Side-chain swaps in a minibinder for a bacterial tRNA-specific adenosine deaminase

The binder covers a patch of bacterial tRNA-specific adenosine deaminase made of a helix face, an exposed strand beside it and a small hydrophobic spot on another helix. Every structure and binding effect described here comes from computation, and none has been measured in a laboratory.

Target sequence: MLPSEDEEFMRLALAQARLAGQAGEVPVGCVIVSEGQVIAGGYNRPISRQDPTAHAEIEALRAAGRILGNYRLGGCTLYVTLEPCAMCTGAMVHARIARLVYGAADPKAGAAGSVFELARSPALNHRIDVSGGVLAGECRELLQGFFRERR

Starting binder, 92 residues: QEDEEVAEAANLFYILLYRYSRSRSKRRRYRYALRMMKVYRRFEKRRQRREAGDEFLKYMRRTLRKMFENDDEEFKELLEEMEEEEEEEKKQ

Structure prediction before any mutation:
């Protein structure tokens, strides 16, 4: 059995997350896919950037915008290892991201179903197609391992 | 910082692949493919010691193989020439 395309891209997001962990950041990673190909990646780095908005998704969205020459990223799928918070989900709505795929749910801050439903909210002018749970166990273990080591 | 270098190399590979796929000219596709091969070889030569680097190497290797399988004979000759050049450089 071949891994699904979503699993393949989530593994690249996990690789980004591991870069964050190696740099001492909470290990969250992201890749953005257009027409079946990765066009940008990013990893969580608010400490090293001294920037509270430097989440994996924001870093990847900025990179994708530069590559496409457009802040609207219609047709793109965003893969992230942890369910995005309200800030990042709002950024995806502004970017017109077509599909969000996340790994581990975030019961404390998740805005794609756990705490808030911003990604699919009918109150907003754009809705995102959401799939969660892709490689969730691996995504969760990476986070748990990071916090275990830093206690 | 090595983590930034790995991320930058990965992003460069992604950018090159995107531009390769949008190119209608065989010559432009050829140049992008050459640059992608250089990114891959530099990454492999550095002897990746981190798990994140291993995943990027796997992705790059798989992507380049797909390009080889999906393109014409000219592309296969390019890959063979690049491999020959690499072998000759090792003899120095």
């Amino acid at each position: 059995m071949l891994p699904s395309e979503d699993e393949e891209f989530m593994r690249l997001a996990l690789a980004q997350a591991r870069l964050a962990g190696q740099a001492g950041e909470v290990p969250v990673g992201c890749v953005i896919v257009s027409e079946g190909q990765v066009i940008a990646g990013g990893y969580n780095r608010p400490i090293s950037r001294q920037d509270p908005t430097a989440h994996a998704e924001i870093e990847a969205l900025r990179a994708a915008g530069r590559i496409l020459g457009n802040y609207r990223l219609g047709g793109c799928t965003l893969y992230v290892t942890l369910e995005p918070c309200a800030m990042c989900t709002g950024a995806m709505v502004h970017a017109r991201i077509a599909r969000l795929v996340y790994g581990a749910a975030d019961p404390k801050a998740g805005a794609a179903g756990s705490v808030f439903e911003l990604a699919r909210s009918p109150a907003l002018n754009h809705r995102i197609d959401v799939s969660g749970g892709v490689l969730a166990g691996e995504c969760r273990e990476l986070l748990q391992g990071f916090f275990r080591e830093r206690r | 910082q090595e983590d930034e270098e790995v991320a930058e190399a990965a992003n460069l590979f992604y950018i090159l692949l995107y531009r390769y796929s949008r190119s209608r000219s065989k010559r432009r596709r050829y140049r992008y493919a050459l640059r992608m091969m250089k990114v891959y070889r530099r990454f492999e030569k550095r002897r990746q010691r981190r798990e994140a680097g291993d995943e990027f190497l796997k992705y790059m290797r798989r992507t380049l193989r797909k390009m080889f399988e999906n393109d014409d004979e000219e592309f296969k000759e390019l890959l063979e020439e690049m491999e020959e050049e690499e072998e000759e450089e090792k003899k120095q």

The binder's first helix follows the target strand from Q37 to Y43, and also reaches target L19, R45, I67 and L68. Its third helix and the loop before it meet the target helix running from E8 to Q22. Each design is made from the running best, initially the starting binder, and compared with it. Swaps are always in the binder.

Design 1. D3P changes an aspartate near the start of the first helix that rests on target L19 and hydrogen-bonds to target Y43. The thing to know about D3P is that it is predicted to strengthen the interaction with the target. Proline gives up the hydrogen bond but packs against target L19, Q22 and A23. Its nonpolar ring probably suits this patch better than a charge does, and proline is easily accommodated in a helix's first turn. This design becomes the running best.

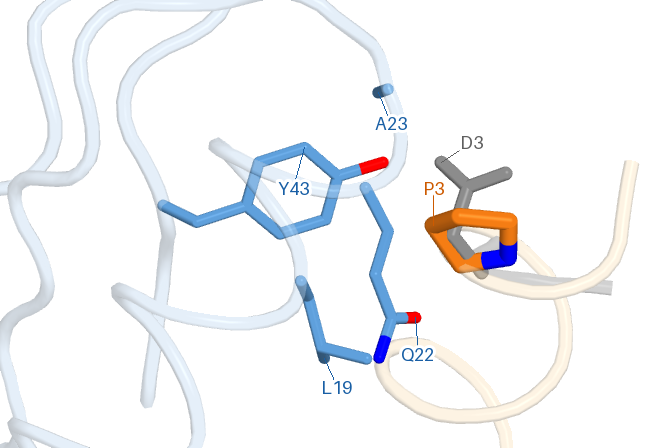
D3P beside target L19, Q22, A23 and Y43, with the old side chain gray, the new one orange and target residues blue. Only one of the repeated predictions is pictured each time, with dashes for its possible hydrogen bonds; the text follows the consensus of the predictions, so the two can differ.

Design 2. L17F changes a leucine lying against target Q37, and F56Y a third-helix phenylalanine spread over target L12, A15, Q16 and L19. Note: the pair is expected to leave the complex about as stable as before. F17 still touches Q37, while Y56 keeps A15 and hydrogen-bonds to Q16 but loses L12 and L19. Binder A52 and E55 also lose packing. The polar gain may offset these losses, though the swaps cannot be judged separately. Neither is kept.

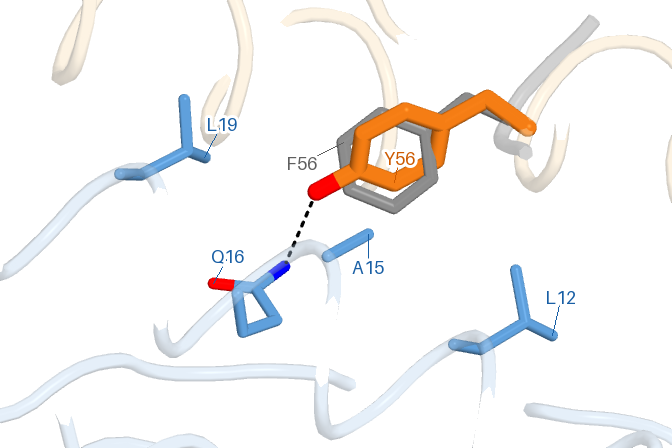
F56Y with target L12, A15, Q16 and L19.

Design 3. Y14V shrinks a first-helix tyrosine that lies across target V38, I39 and A40. Versus the running best, the Y14V variant is probably a much weaker binder. Valine reaches V38 and I39 but not A40. Further away, binder P3 loses target A23, binder A7 loses target Y43, and binder N11 loses its hydrogen bond to the target G41 backbone. The broad ring seems to seat the whole helix on the strand, so the tyrosine stays.

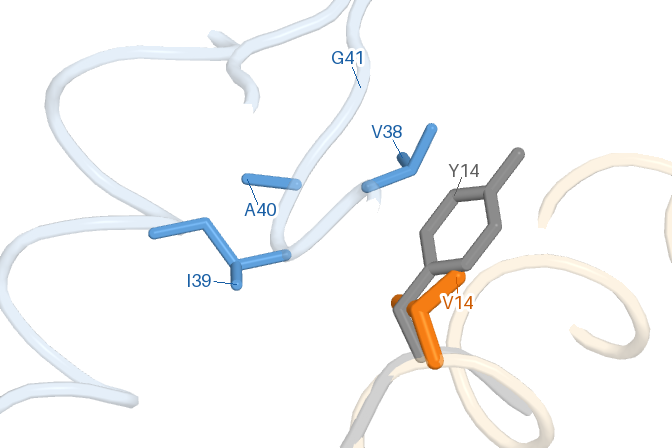
Y14V with target V38, I39, A40 and G41.

Design 4. Y18L replaces the tyrosine one turn along, which covers target I67 and L68. The Y18L variant shows essentially unchanged predicted binding. Leucine holds on to I67 and lets go of L68, suggesting that a medium-sized hydrophobic side chain is enough here. The running best stays as it is.

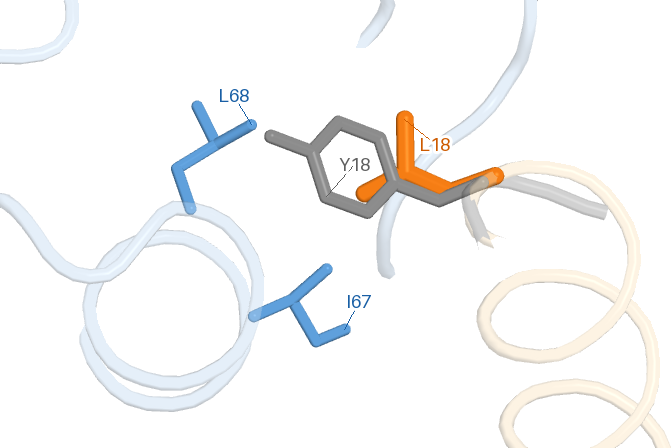
Y18L with target I67 and L68.

Design 5. E4D shortens a glutamate that packs on target R45 and forms a salt bridge with it. Y59F removes the hydroxyl from a third-helix tyrosine touching target L12 and V38. Introducing both is predicted to lower binding sharply. D4 keeps the salt bridge and gains a hydrogen bond to target Y43, but no longer packs on R45, while F59 retains only L12. Either loss could be responsible, and both conservative-looking swaps are dropped.

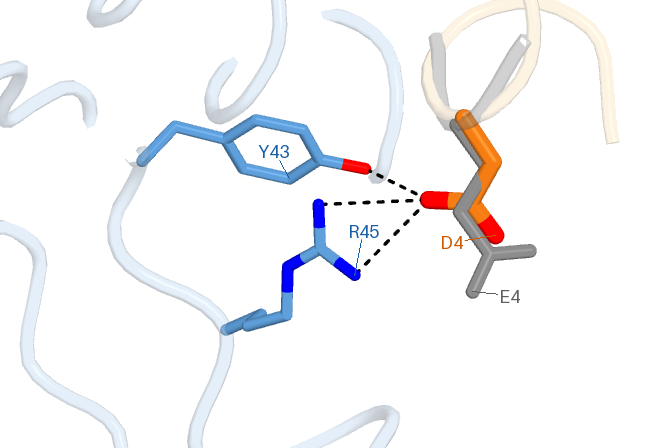
E4D with target Y43 and R45.

Design 6. P3M replaces the proline sitting against target L19, Q22 and A23. Swap in P3M and the design ends up a weaker binder in the prediction. Methionine touches the same residues, so the contacts do not explain the drop. Proline's advantage may lie in its rigidity as well as its nonpolar surface, and it is retained.

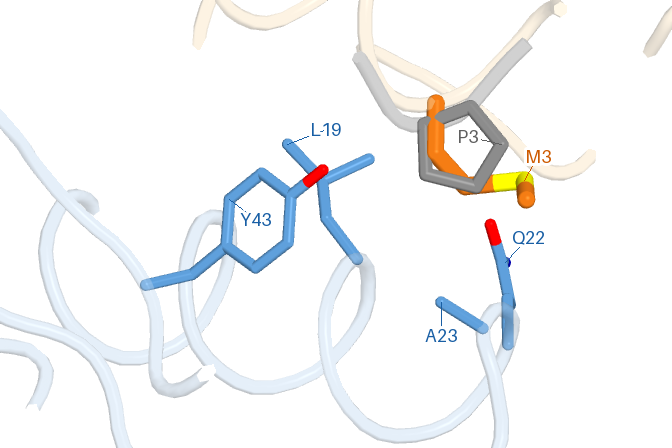
P3M with target L19, Q22, A23 and Y43.

Design 7. S21A removes a hydroxyl that hydrogen-bonds to target Q37, and E55H replaces a third-helix glutamate resting on target A15. The thing to know about this pair is that it greatly weakens the modelled interaction. A21 only grazes Q37, and H55 hardly reaches target A15 or R18. Binder A52 and F56 both come off A15, and F56 loses target L12 too. That pattern suggests a loosened third helix, although neither swap is isolated. Both are discarded.

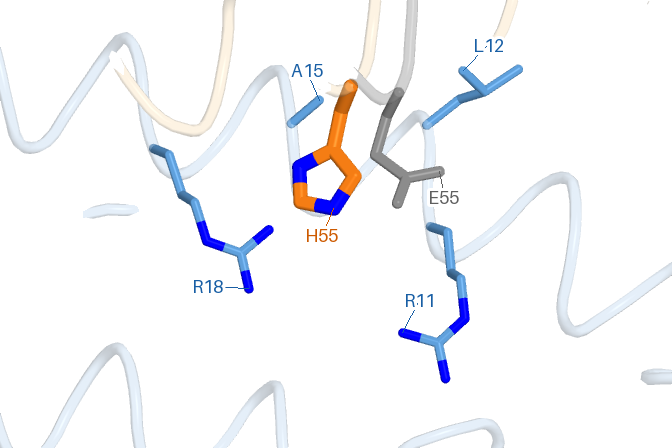
E55H with target R11, L12, A15 and R18.

Design 8. N11Q lengthens a first-helix asparagine that hydrogen-bonds to the backbone of target G41. Note: N11Q is expected to strengthen the complex. Glutamine bonds to the backbone at both I39 and G41 and packs on target A40. An exposed strand offers unpaired backbone groups, and the extra methylene apparently lets the amide, which both donates and accepts hydrogen bonds, meet them better. The running best now carries D3P and N11Q.

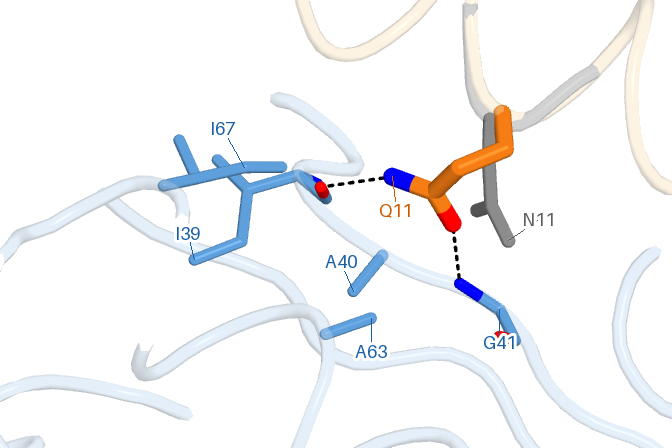
N11Q with target I39, A40, G41, A63 and I67.

Design 9. F56Q replaces the ring covering target L12, A15, Q16 and L19. Y59L replaces the tyrosine that packs on target L12 and V38 and, in the running best, also hydrogen-bonds to the V38 backbone. Versus the running best, this variant is probably a far weaker binder. The prediction cannot place it reliably on the target, so there are no new contacts to read. A polar group over a hydrophobic patch could be to blame, as could the missing tyrosine. Neither swap is kept.

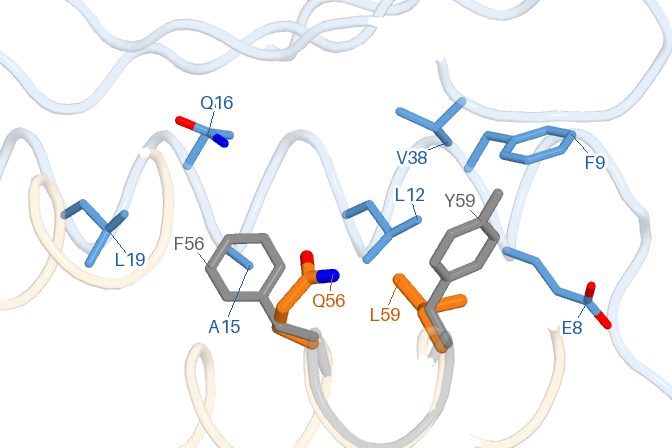
Y59L and F56Q, with the variant laid onto the earlier design's pose, near target E8, F9, L12, A15, Q16, L19 and V38.

Design 10. S21N puts an amide in place of the serine that hydrogen-bonds to target Q37. The S21N variant shows about the same computed binding. Asparagine merely brushes Q37, so that bond appears dispensable. This shifts suspicion for design 7 toward E55H, or the combination, without settling the matter. The serine stays.

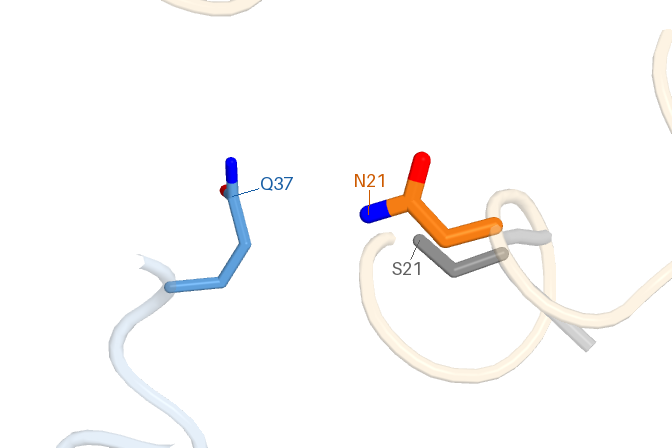
S21N with target Q37.

Design 11. L17M changes the leucine against target Q37, and A52L enlarges a loop alanine touching target A15. Introducing the pair should, by prediction, leave binding intact. M17 stays on Q37, L52 meets target L19 and Q22 instead of A15, and binder S21 loses its hydrogen bond to Q37. The loop seems able to trade one resting place for another. Neither swap is carried forward.

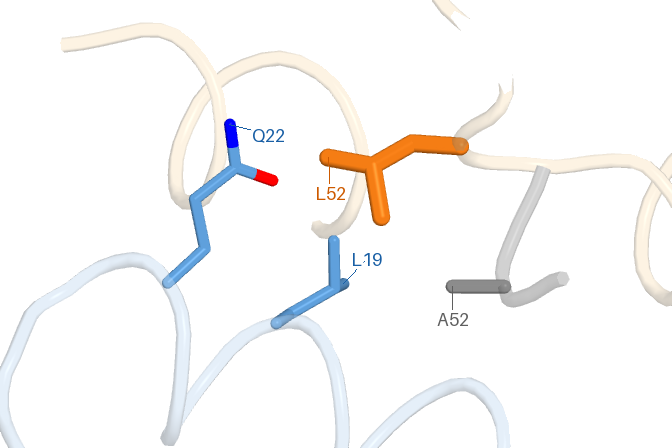
A52L near target L19 and Q22, with the old binder laid onto the new pose.

Design 12. L17N makes the side chain packed on target Q37 polar. Swap in L17N and the design is predicted to bind much like the running best. Asparagine makes only glancing contact with Q37, which implies that the leucine's packing contributes little. The running best is unchanged.

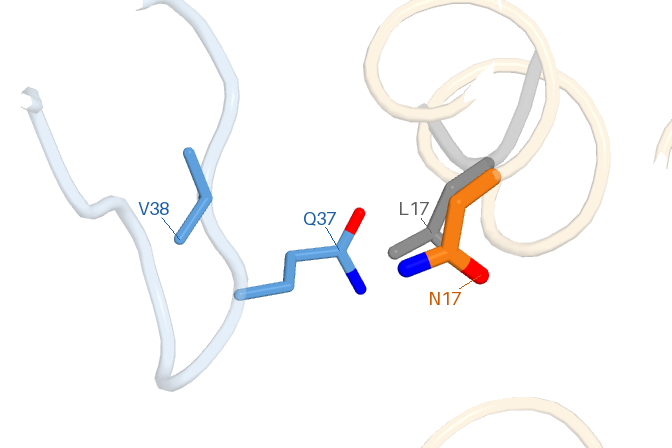
L17N with target Q37 and V38.

Design 13. L17M now replaces that leucine beside target Q37 on its own. The thing to know about L17M is that it leaves the predicted interaction more or less alone. Methionine reaches target V38 as well as Q37, to no evident benefit. Position 17 looks like a tolerant rim position, and the leucine remains.

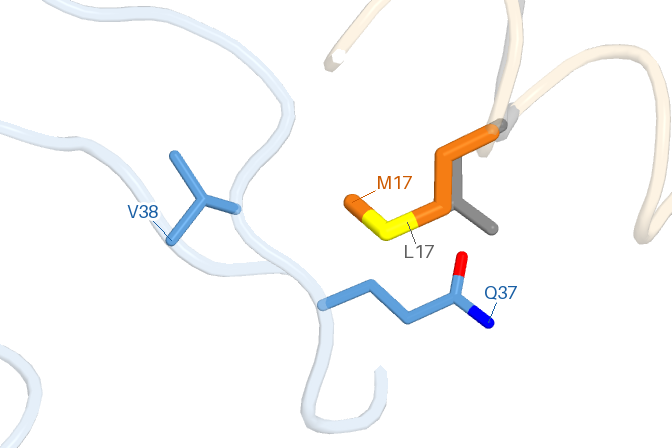
L17M with target Q37 and V38.

Design 14. Q11L replaces the glutamine that bonds to the target backbone at I39 and G41 and packs on A40. Note: Q11L is expected to weaken the complex severely. No dependable binding arrangement emerges. Leucine is similar in size but has no polar group, so it would presumably cover the strand's backbone without satisfying it. The swap is rejected.

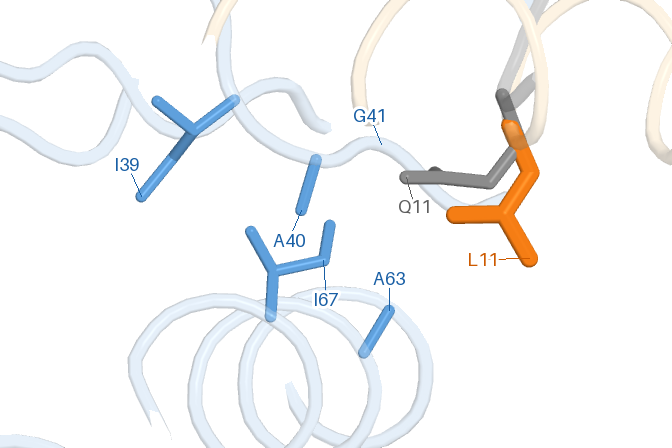
Q11L with target I39, A40, G41, A63 and I67.

Design 15. Q11R puts a long, charged side chain in place of the same glutamine on target I39, A40 and G41. Versus the running best, the Q11R variant is probably the weaker binder. The arginine finds no lasting contact, binder P3 loses target A23, and binder F56 loses target L19. Polarity alone seems insufficient, since arginine is longer and its side chain cannot accept a hydrogen bond as an amide can. Glutamine stays.

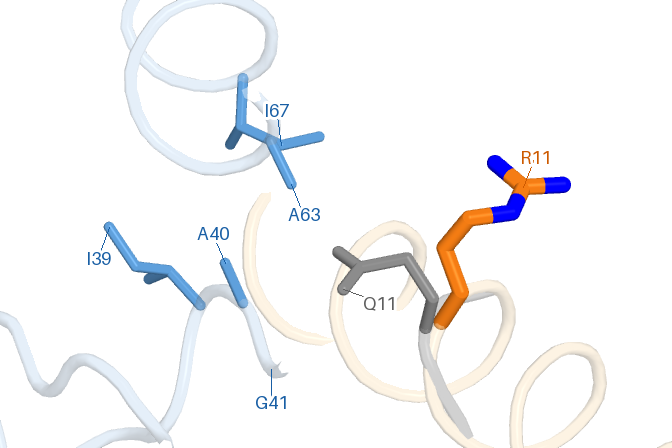
Q11R with target I39, A40, G41, A63 and I67.

Design 16. Y14F takes the hydroxyl off the tyrosine spanning target V38, I39 and A40. The Y14F variant shows no real change in modelled binding. Phenylalanine covers the same stretch. Read alongside Y14V, this points to the ring as the useful part of the residue. The running best keeps its tyrosine.

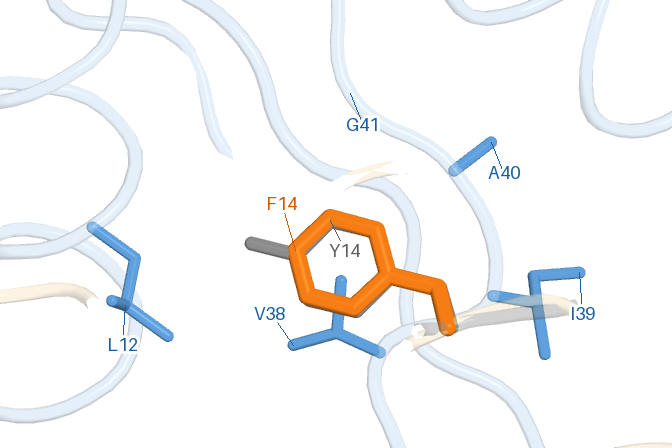
Y14F with target L12, V38, I39, A40 and G41.

Design 17. E55P replaces a glutamate now lying against target R11 and A15, and F56V shrinks the ring on target L12, A15, Q16 and L19. Introducing both is predicted to raise binding. P55 touches only R11 and V56 only L12, so the reduced contacts do not account for the gain. Proline may steady the beginning of the third helix, or smaller side chains may let it settle better, but neither swap can be credited alone. Both join the running best.

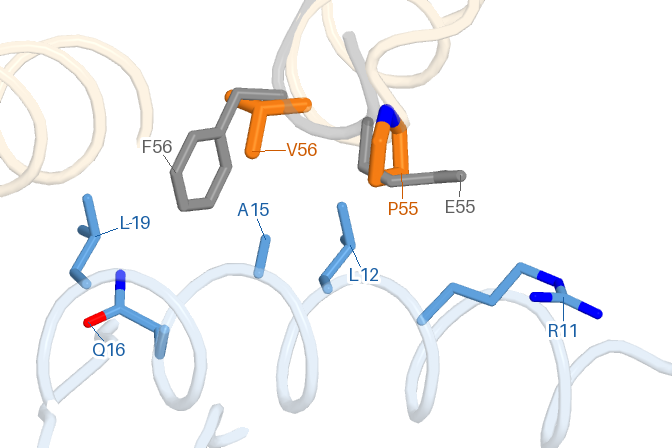
F56V and E55P with target R11, L12, A15, Q16 and L19.

Design 18. I15E puts a charge in place of a first-helix isoleucine packed on target I67. Swap in I15E and predicted binding ends up about level with the running best. Glutamate still packs on I67, perhaps through its methylenes while the carboxylate faces water. The swap is not kept.

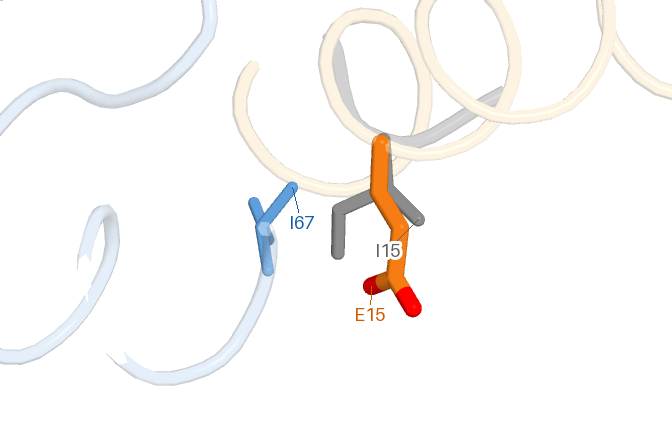
I15E with target I67.

The best design overall is design 17, which carries D3P, N11Q, E55P and F56V. It is predicted to bind far better than the starting binder, with a confidently modelled interface.

Final sequence: QEPEEVAEAAQLFYILLYRYSRSRSKRRRYRYALRMMKVYRRFEKRRQRREAGDPVLKYMRRTLRKMFENDDEEFKELLEEMEEEEEEEKKQ

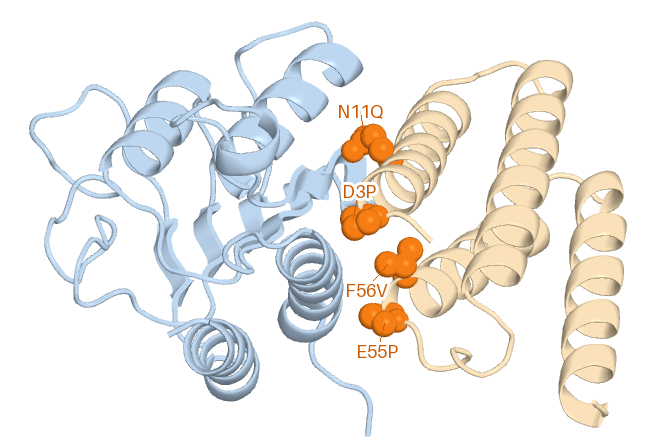
The whole final complex, with the target pale blue, the binder pale orange and side chains that differ from the start as orange spheres.

The predictions favor a binder anchored on the target strand from V38 to G41. Binder position 11 does best with glutamine, whose amide meets the backbone, and position 14 with an aromatic ring, either tyrosine or phenylalanine. Leucine or arginine at 11 and valine at 14 are the swaps to avoid. Against target L19, Q22 and A23, position 3 favors proline over aspartate or methionine.

On the third helix, the predictions favor proline at 55 together with valine at 56, against target R11 and L12. Binder Y59, bridging target L12 and V38, is worth keeping, as is binder E4 against target R45, though both were changed only in paired swaps. The pairs to avoid are E4D with Y59F, S21A with E55H, and F56Q with Y59L. Binder positions 15, 17, 18 and 21, facing target Q37, I67 and L68, appear more forgiving, and no swap tried there improves predicted binding.